# Fitting a minibinder to a CGNR zinc finger protein

A tryptophan stood out in the binding site of this target, a zinc finger CGNR domain-containing protein from Streptomyces. Its broad ring projected from a helix and lay against the strands of a 63-residue minibinder.

Target sequence: MKQNDYGRLGAVLSADLINLPEMSAASVQSLLEAHQIRRPAVVDADVDGFRGWRDQLARVFGSTDADEQCSAVNALLVAATLRPWVTTHDGLQPHLHFVPDSADVLSRVKAVTAGGLAFVLCWEGGARLGRCLRAECARAYVDTSRNGRRRYCTARCGNTEAVMRHRSRQPGGRR

Starting binder sequence: MVKVRPRKERARDKEGEPVTIATLEIEHEDFTTYLIFVLDEDGFLIAQFLQRKGEPPTELAEF

Predicted complex (target, then binder):
């Protein structure tokens, strides 16, 4: 329950896609299953599309400048919402409207992720979309904390940075 | 270039339970689409839809 909060779930999926160490059909599908995406099956032919989309998502997390974030999210929204669905105007219900090509898994992930990032920008604040301040990590994250002042992707990365700072203050004979 | 207009409103689901409908109106040069988020009382996302103005919505996710 605490792990499935708010309309920012698409933003969390975006960060997880960016952070995926290797993109394969299996790893992407497992991630989509974890995020409860409908019909999450991914085949090898989809993988290049997911890599391209990940690279676009990463632009949102690459800057702390609000104008750059808005520009990146607007580009995602154009890409995610320009796809025409072949549809008839009668007999379609919100829950059952599918056009197989327009409902492919990548198209749905594009809309969910772009939508989630836009949700955060519009109602929560772009400062919640960050990169871990630990330079060796730099993982993308969504700050779900109450005060929105998170600087590291996990508490562990924050603790690691504190330990590294302590060690770097001790005199070393290194060059 | 797009123009995005966010809005929120309170509504009730099929069973009469209160929900929040958060909508992003995305205005392109020649058409408009909506990204629609249905949130429960606790703020959990129940469903998300994409709708082109003048057409019925398509469900993107259901939780």
């Amino acid at each position: 329950m605490k792990q499935n909060d708010y309309g920012r779930l698409g933003a969390v999926l975006s960060a997880d896609l960016i952070n995926l160490p290797e993109m394969s059909a299996a790893s992407v599908q497992s991630l989509l299953e974890a995020h409860q995406i409908r019909r999450p099956a991914v085949v090898d032919a989809d993988v290049d599309g997911f890599r391209g989309w990940r690279d676009q998502l990463a632009r949102v997390f690459g800057s702390t400048d609000a104008d750059e974030q808005c520009s990146a999210v607007n580009a995602l929204l154009v890409a995610a919402t320009l796809r025409p669905w072949v549809t008839t105007h009668d007999g379609l219900q919100p829950h059952l409207h599918f056009v197989p090509d327009s409902a492919d898994v990548l198209s749905r992930v594009k809309a969910v992720t772009a939508g989630g990032l836009a949700f955060v920008l519009c109602w929560e604040g772009g400062a919640r979309l960050g990169r871990c301040l630990r330079a060796e990590c730099a993982r993308a994250y969504v700050d779900t904390s109450r005060n929105g002042r998170r600087r590291y992707c996990t508490a562990r990365c924050g603790n690691t940075e504190a330990v590294m700072r302590h060690r770097s203050r001790q005199p070393g004979g290194r060059r | 270039m797009v123009k995005v207009r966010p809005r929120k409103e309170r509504a009730r689901d099929k069973e009469g339970e209160p929900v929040t409908i958060a909508t992003l109106e995305i205005e392109h040069e020649d058409f408009t689409t909506y990204l629609i988020f249905v949130l429960d009382e606790d703020g959990f996302l129940i469903a998300q839809f994409l709708q082109r103005k003048g057409e019925p919505p398509t469900e993107l996710a259901e939780f």

All structures and changes in binding described here were computed, not measured. Each mutant was built from, and compared with, the parent sequence, meaning the best design up to that point.

## The rim near the target's Leu82, Arg38 and Leu9

According to the structural model, F31R and E59L together increased binding to the target. In the binder's third strand, Phe31 had rested on the target's Leu82, whereas Arg31 found no steady partner at this stage. In the fifth strand, Leu59 only grazed the target's Arg38, giving up the salt bridge made by Glu59. Meanwhile, the binder's Arg52 gained a hydrogen bond to the backbone of target Thr81, and its His28 traded a hydrogen bond with Thr81 for contact with Val78. These exchanges did not clearly explain the gain. Both mutations were kept.

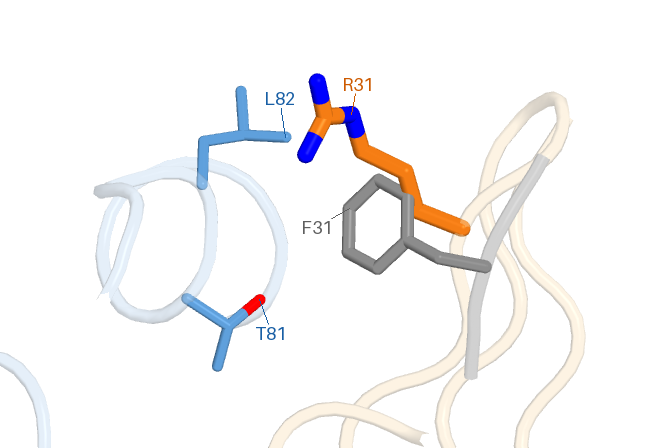
F31R near the target's Thr81 and Leu82, with the old side chain in gray, the new one in orange and target residues in blue. Only one of the repeated predictions is pictured each time, with dashes for its possible hydrogen bonds; the text goes by what most predictions agree on, which may be fewer bonds.

In the F63Q mutant, the predicted association was stronger than in the parent sequence. The binder's terminal Phe63 had touched the target's Leu9, while Gln63 merely brushed Gln36. Elsewhere, the binder's Leu59 settled against target Arg38. A polar side chain may have suited the chain end better, although the contacts left the reason open. F63Q was carried forward.

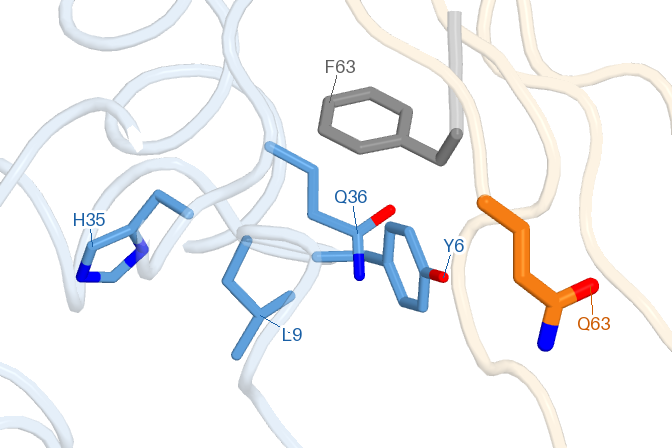
F63Q with the target's Tyr6, Leu9, His35 and Gln36.

## The target's helical face and its flanks

When A22D was set against the parent sequence, its predicted binding was far inferior. Ala22, in the binder's second strand, had lain against the target's Trp123, and the mutant could not be placed reliably on the target. A carboxylate beside an indole ring would probably have lost water without gaining a compensating charge. Ala22 stayed.

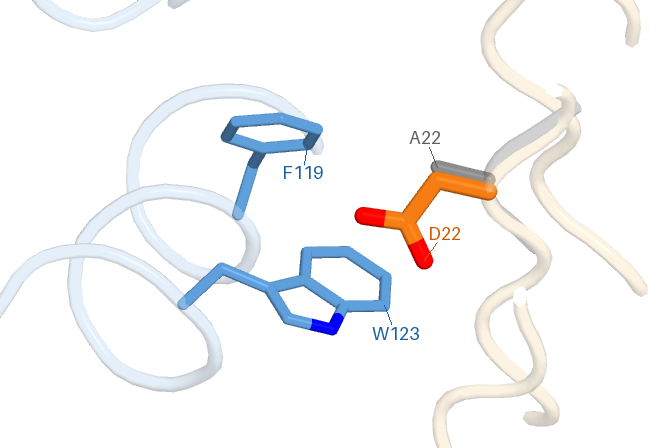
A22D laid onto the earlier design's pose, beside the target's Phe119 and Trp123.

Carrying V2S and L60R, the binder was expected to bind much worse than the parent sequence. Val2, near its N terminus, had contacted the target's Asn74 and Val78, and Leu60, in the fifth strand, had covered Arg108, Ala111 and Val112. No dependable binding mode emerged. Serine offered less nonpolar surface, and arginine would have brought positive charge to a largely hydrophobic patch beside Arg108. Either could have contributed, and both were dropped.

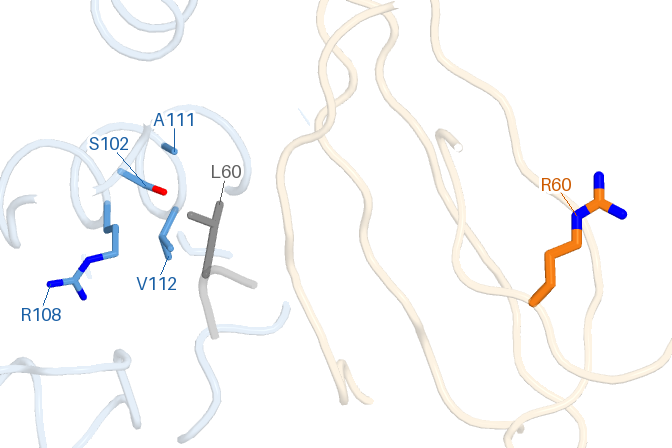
L60R laid onto the earlier design's pose, with the target's Ser102, Arg108, Ala111 and Val112.

The modelled complex of the L24T, R52H and L59N mutant was much less tight than that of the parent sequence, and its arrangement was uncertain. The binder's Leu24 had nestled among the target's Ala118, Cys122 and Trp123, and Leu59 had leaned on Arg38. Its Arg52, in the fourth strand, had hydrogen-bonded to the Thr81 backbone and formed a salt bridge with Asp101, despite lying against the like-charged Arg83. Histidine, shorter and mostly neutral, was unlikely to replace those bonds, but the other mutations also removed nonpolar surface. None was kept.

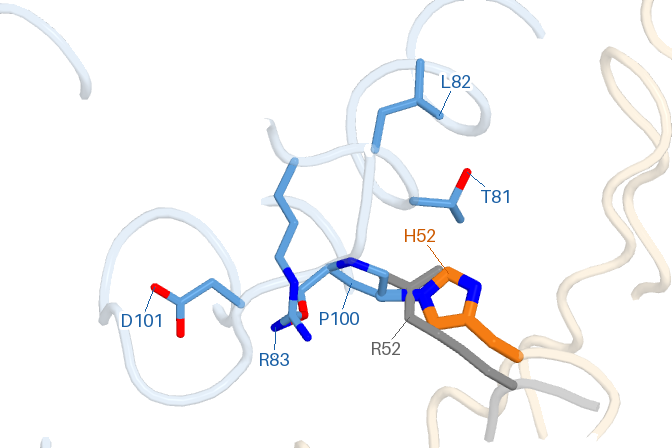
R52H with the target's Thr81, Leu82, Arg83, Pro100 and Asp101.

The model indicated that L45S with E62P sharply decreased binding. The binder's Leu45, in a loop, had only skimmed the target's Tyr6, and its Glu62 had been marginally in touch with Gln36 and Arg38. Such light contacts hardly explained why the mutant lacked a well-defined position on the target. Proline, having no backbone NH, might have disturbed the fifth strand. The pair was discarded.

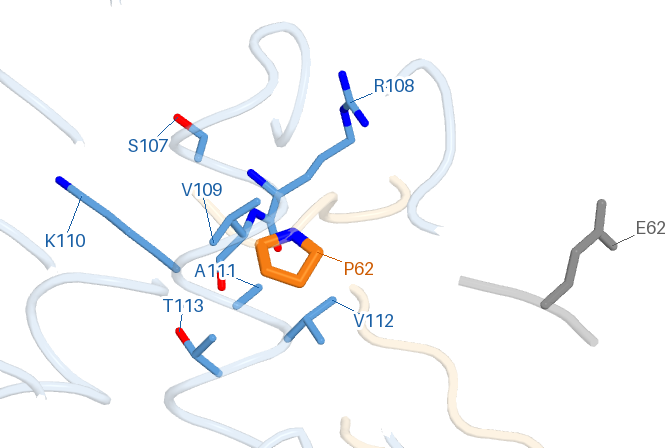
E62P laid onto the earlier design's pose, with target residues Ser107 through Thr113.

## The patches around the target's Val112 and Thr81

With T32I and A61I, computed binding was stronger than in the parent sequence. Binder position 32 had no steady target contact before or after. In the fifth strand, Ala61 had scarcely reached the target's Gln36, whereas Ile61 fitted against Ile37 and Val112. The binder's Phe44 also gained contact with target Tyr6. Filling a hydrophobic recess was a plausible explanation, although isoleucine's preference for strands could have mattered at either position. Both mutations entered the parent sequence.

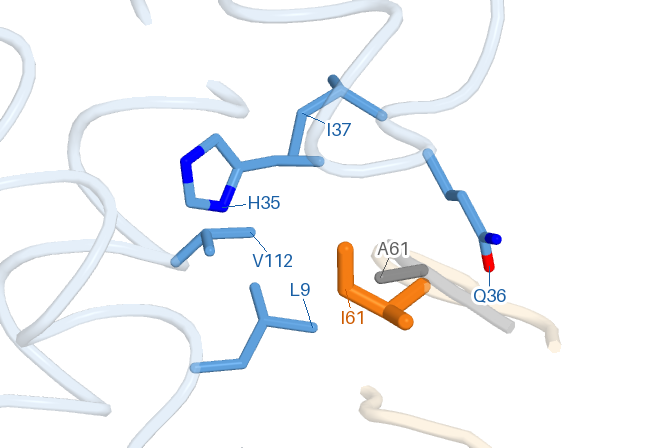
A61I among the target's Leu9, His35, Gln36, Ile37 and Val112.

Compared with the parent sequence, the T33A, Q48I and T58I mutant showed superior predicted binding. In the binder, Ala33 retained threonine's contact with target Thr81, Ile48 gave up glutamine's faint contacts with Ala111, Val112 and Gly115, and Ile58 touched Ser102 where threonine had touched Asp101. The binder's Val4 now reached Leu77 and its Ile26 reached Thr81 and Leu82, while Arg52 lost a hydrogen bond to the Leu82 backbone. The sheet may have seated more closely, but no single mutation could be credited. All were retained.

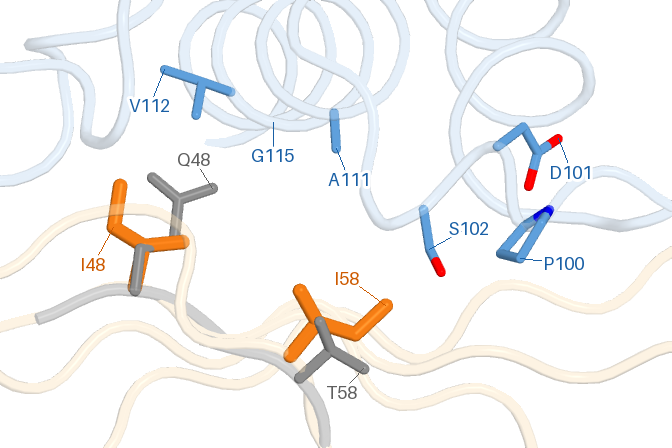
T58I and Q48I with the target's Pro100, Asp101, Ser102, Ala111, Val112 and Gly115.

Bearing I26N, the binder was predicted to bind far worse than the parent sequence. Ile26, in the second strand, had spanned the target's Leu77, Thr81 and Leu82, but asparagine kept only Leu77. The binder's Leu45 also shifted from target Tyr6 to Gly7. A polar amide was probably a poor substitute for a branched hydrocarbon on this leucine-rich surface, and Ile26 remained.

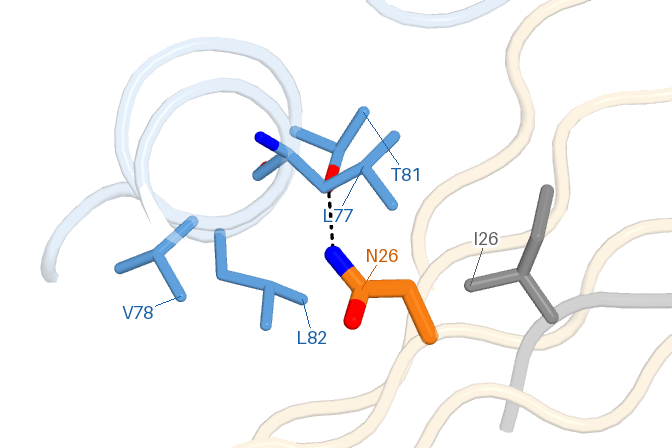
I26N beside the target's Leu77, Val78, Thr81 and Leu82.

## From the target's Trp123 to its N-terminal segment

The complex formed by the A22W, R31F and F37Q mutant was computed to be much less tight than that of the parent sequence. The binder's Trp22 kept contact with target Trp123 and added Gly7 and Phe119. Its Arg31 had by now been lying against Leu82 and Trp85 and hydrogen-bonding to the Arg83 backbone, whereas Phe31 touched only Thr81 and Leu82. In the third strand, Phe37 had covered Gly115 and Phe119; Gln37 kept Phe119 but exchanged Gly115 for Gly7, with a hydrogen bond to its backbone.

Other contacts moved too. The binder's Leu24 left Ala118 and Cys122 for Phe119, Ile26 lost Thr81, and Leu35 and Leu39 gained Ala111 and Gly7, respectively. The new contacts apparently did not make up for the disturbed fit, and the mutant was set aside.

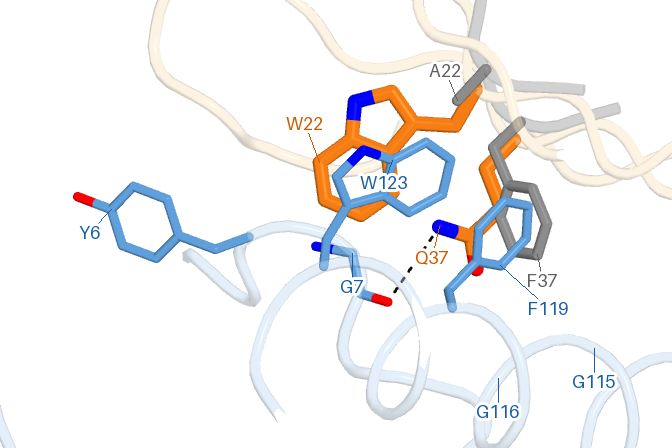
F37Q and A22W with the target's Tyr6, Gly7, Gly115, Gly116, Phe119 and Trp123.

According to the model, L24F left binding essentially unaffected. The binder's Phe24 preserved leucine's contacts with the target's Ala118, Cys122 and Trp123 and added Phe119. Its Phe37 gained target Gly7, while Ile61 lost Ile37. The site seemed to accept a larger hydrophobic group without rewarding it, so Leu24 stayed.

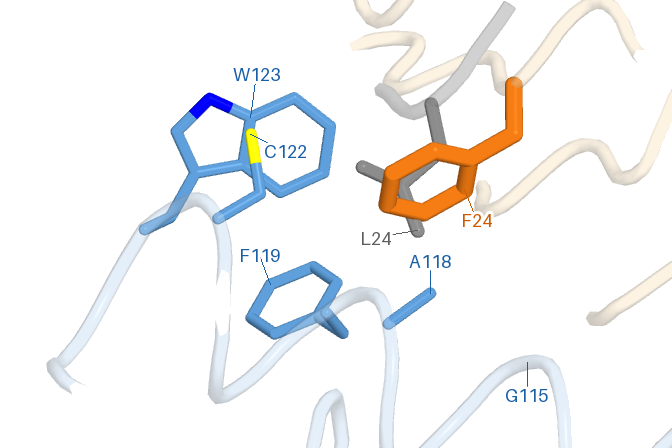
L24F among the target's Gly115, Ala118, Phe119, Cys122 and Trp123.

In the K8I, I26V and I61L mutant, predicted binding was weaker than in the parent sequence. Ile8, in the binder's first strand, touched target Trp123 as lysine had. Val26 kept Leu77 and Leu82 but lost Thr81, and Leu61 kept Leu9 but lost Ile37 and Val112. Both replacements were still hydrophobic, suggesting that length and branching mattered, though their separate effects were unknown. None was adopted.

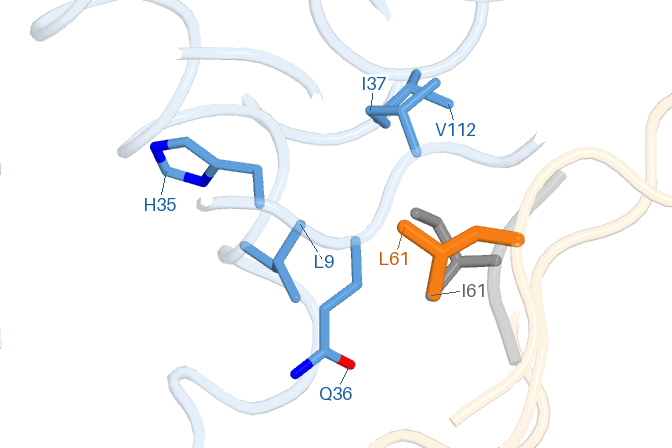
I61L with the target's Leu9, His35, Gln36, Ile37 and Val112.

Against the parent sequence, the K8E and L45V mutant was far inferior in computed binding. The binder's Glu8 stayed against target Trp123 and even hydrogen-bonded to it. Leu45 had contacted Tyr6 and Leu9, with a backbone hydrogen bond to Asn4; Val45 touched Gly7 and Leu9 and lacked that bond. The binder's Ile61 also lost target Ile37. A poorer loop fit or the charge reversal could have been responsible, and both mutations were rejected.

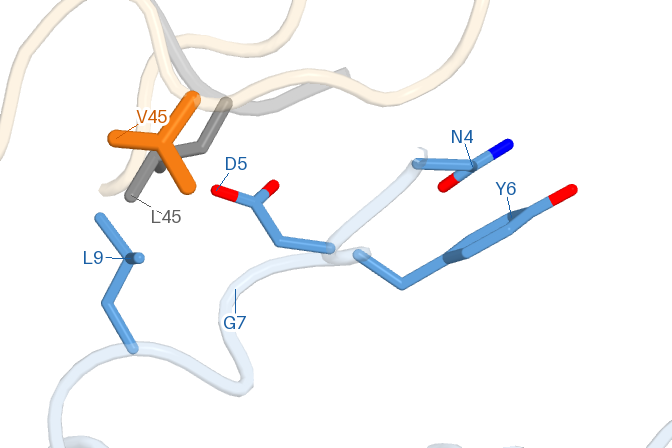
L45V beside the target's Asn4, Asp5, Tyr6, Gly7 and Leu9.

## The target's arginines and the nearby helix

Carrying E55Y and E62D, the binder was expected to bind about as well as the parent sequence. Glu55, in a binder loop, had formed a salt bridge with target Arg83, and Glu62 had grazed Arg38. Neither replacement made steady contact. These peripheral charge pairs probably contributed little, as is common where water competes for them. The parent sequence was unchanged.

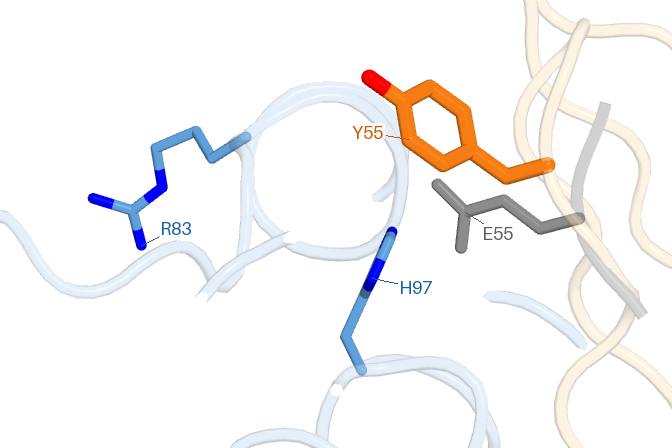
E55Y near the target's Arg83 and His97.

The F37M mutant was predicted to form a much less tight complex than the parent sequence. The binder's Met37 still touched the target's Gly115 and Phe119, but Leu24 lost Cys122 and Leu45 lost Tyr6. Glycine leaves an open patch on a helix, which a flat, rigid ring may have covered better than flexible methionine or, earlier, glutamine. Phe37 was retained.

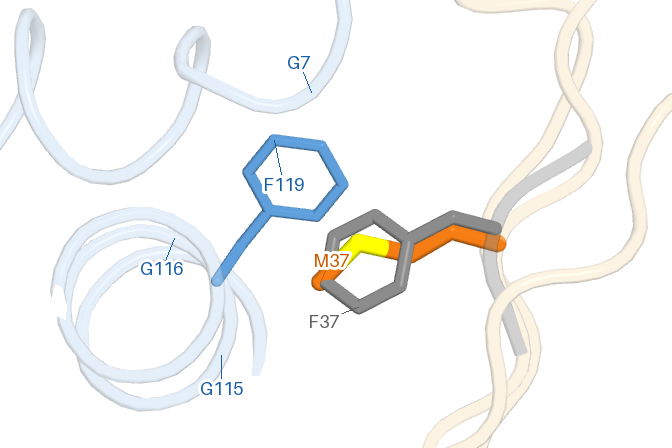
F37M with the target's Gly7, Gly115, Gly116 and Phe119.

In the structural model, L59T made no appreciable difference to binding. The binder's Thr59 leaned on target Arg38 just as leucine had, suggesting that this contact did not require a large hydrophobic side chain. Leu59 stayed.

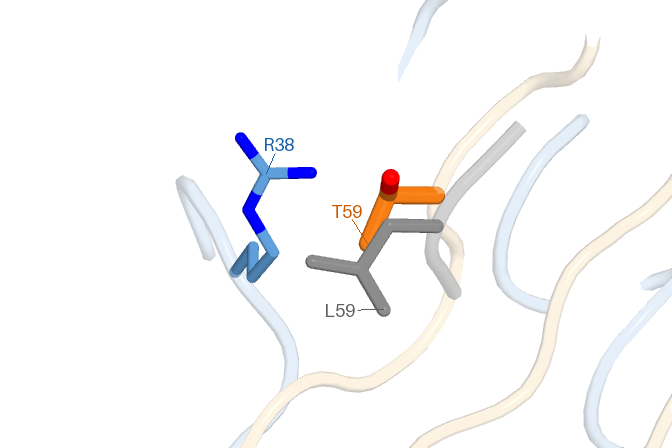
L59T beside the target's Arg38.

With L45H, R52Y and L60D, computed binding was far weaker than in the parent sequence, and no trustworthy pose was found. The mutations replaced the binder's Leu45 beside target Tyr6 and Leu9, its Arg52 at Thr81 and Asp101, and its Leu60 over Arg108, Ala111 and Val112. Tyrosine could not form arginine's salt bridge, and both leucines gave way to polar groups. The cause could not be isolated from this mutant, which was dropped.

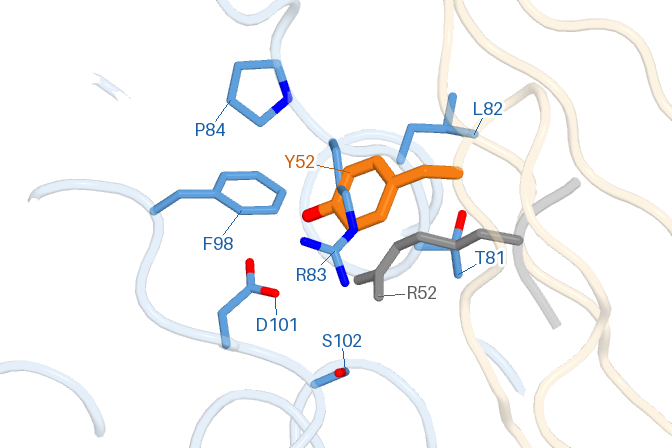
R52Y laid onto the earlier design's pose, with the target's Thr81, Leu82, Arg83, Phe98 and Asp101.

When L60D alone was set against the parent sequence, its predicted binding was far inferior, again without a reliable pose. The binder's Asp60 might have been expected to pair with target Arg108, but leucine had also covered Ala111 and Val112. Together with the earlier L60R-containing mutant, this suggested that the patch needed nonpolar cover more than charge of either sign. Leu60 remained.

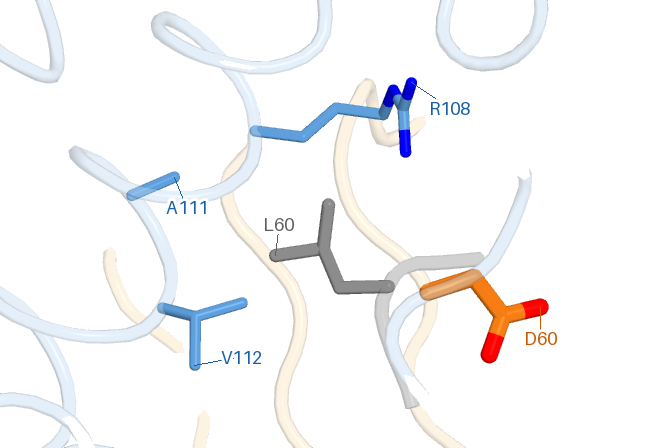
L60D with the target's Arg108, Ala111 and Val112.

## The interface as a whole

The best design carried F31R, T32I, T33A, Q48I, T58I, E59L, A61I and F63Q. It was predicted to bind far better than the starting binder, with a confidently modelled interface.

Final binder sequence: MVKVRPRKERARDKEGEPVTIATLEIEHEDRIAYLIFVLDEDGFLIAIFLQRKGEPPILLIEQ

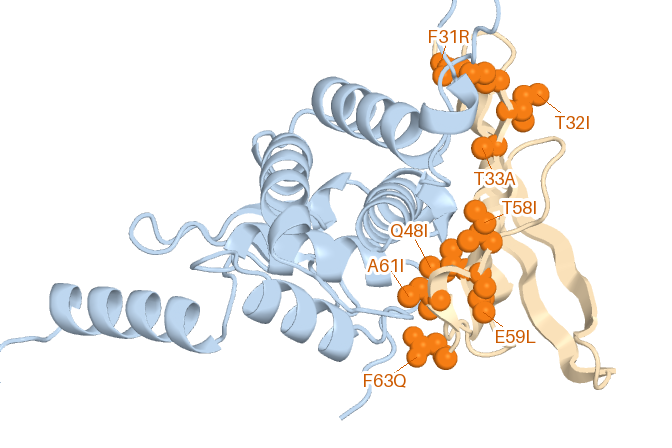
The final complex, with the target in pale blue, the binder in pale orange and side chains that differ from the start as orange spheres.

The predictions favored a close-fitting hydrophobic sheet. The clearest binder preferences were aromatic Phe37 over the target's Gly115 and Phe119, Ile26 across Leu77, Thr81 and Leu82, Leu60 over Ala111 and Val112, and small, uncharged Ala22 against Trp123. Binder position 24 accepted leucine or phenylalanine. Evidence from combined mutations also supported the binder's Ile61 against target Ile37 and Val112, Leu45 beside Tyr6 and Leu9, and Arg52 between Thr81 and Asp101.

The rim was more forgiving: binder position 59 tolerated threonine, position 63 favored glutamine over phenylalanine, and the salt bridges to the target's Arg38 and Arg83 appeared dispensable. The predictions argued against charge at binder positions 22 and 60, a polar amide at 26, and a flexible chain in place of the ring at 37.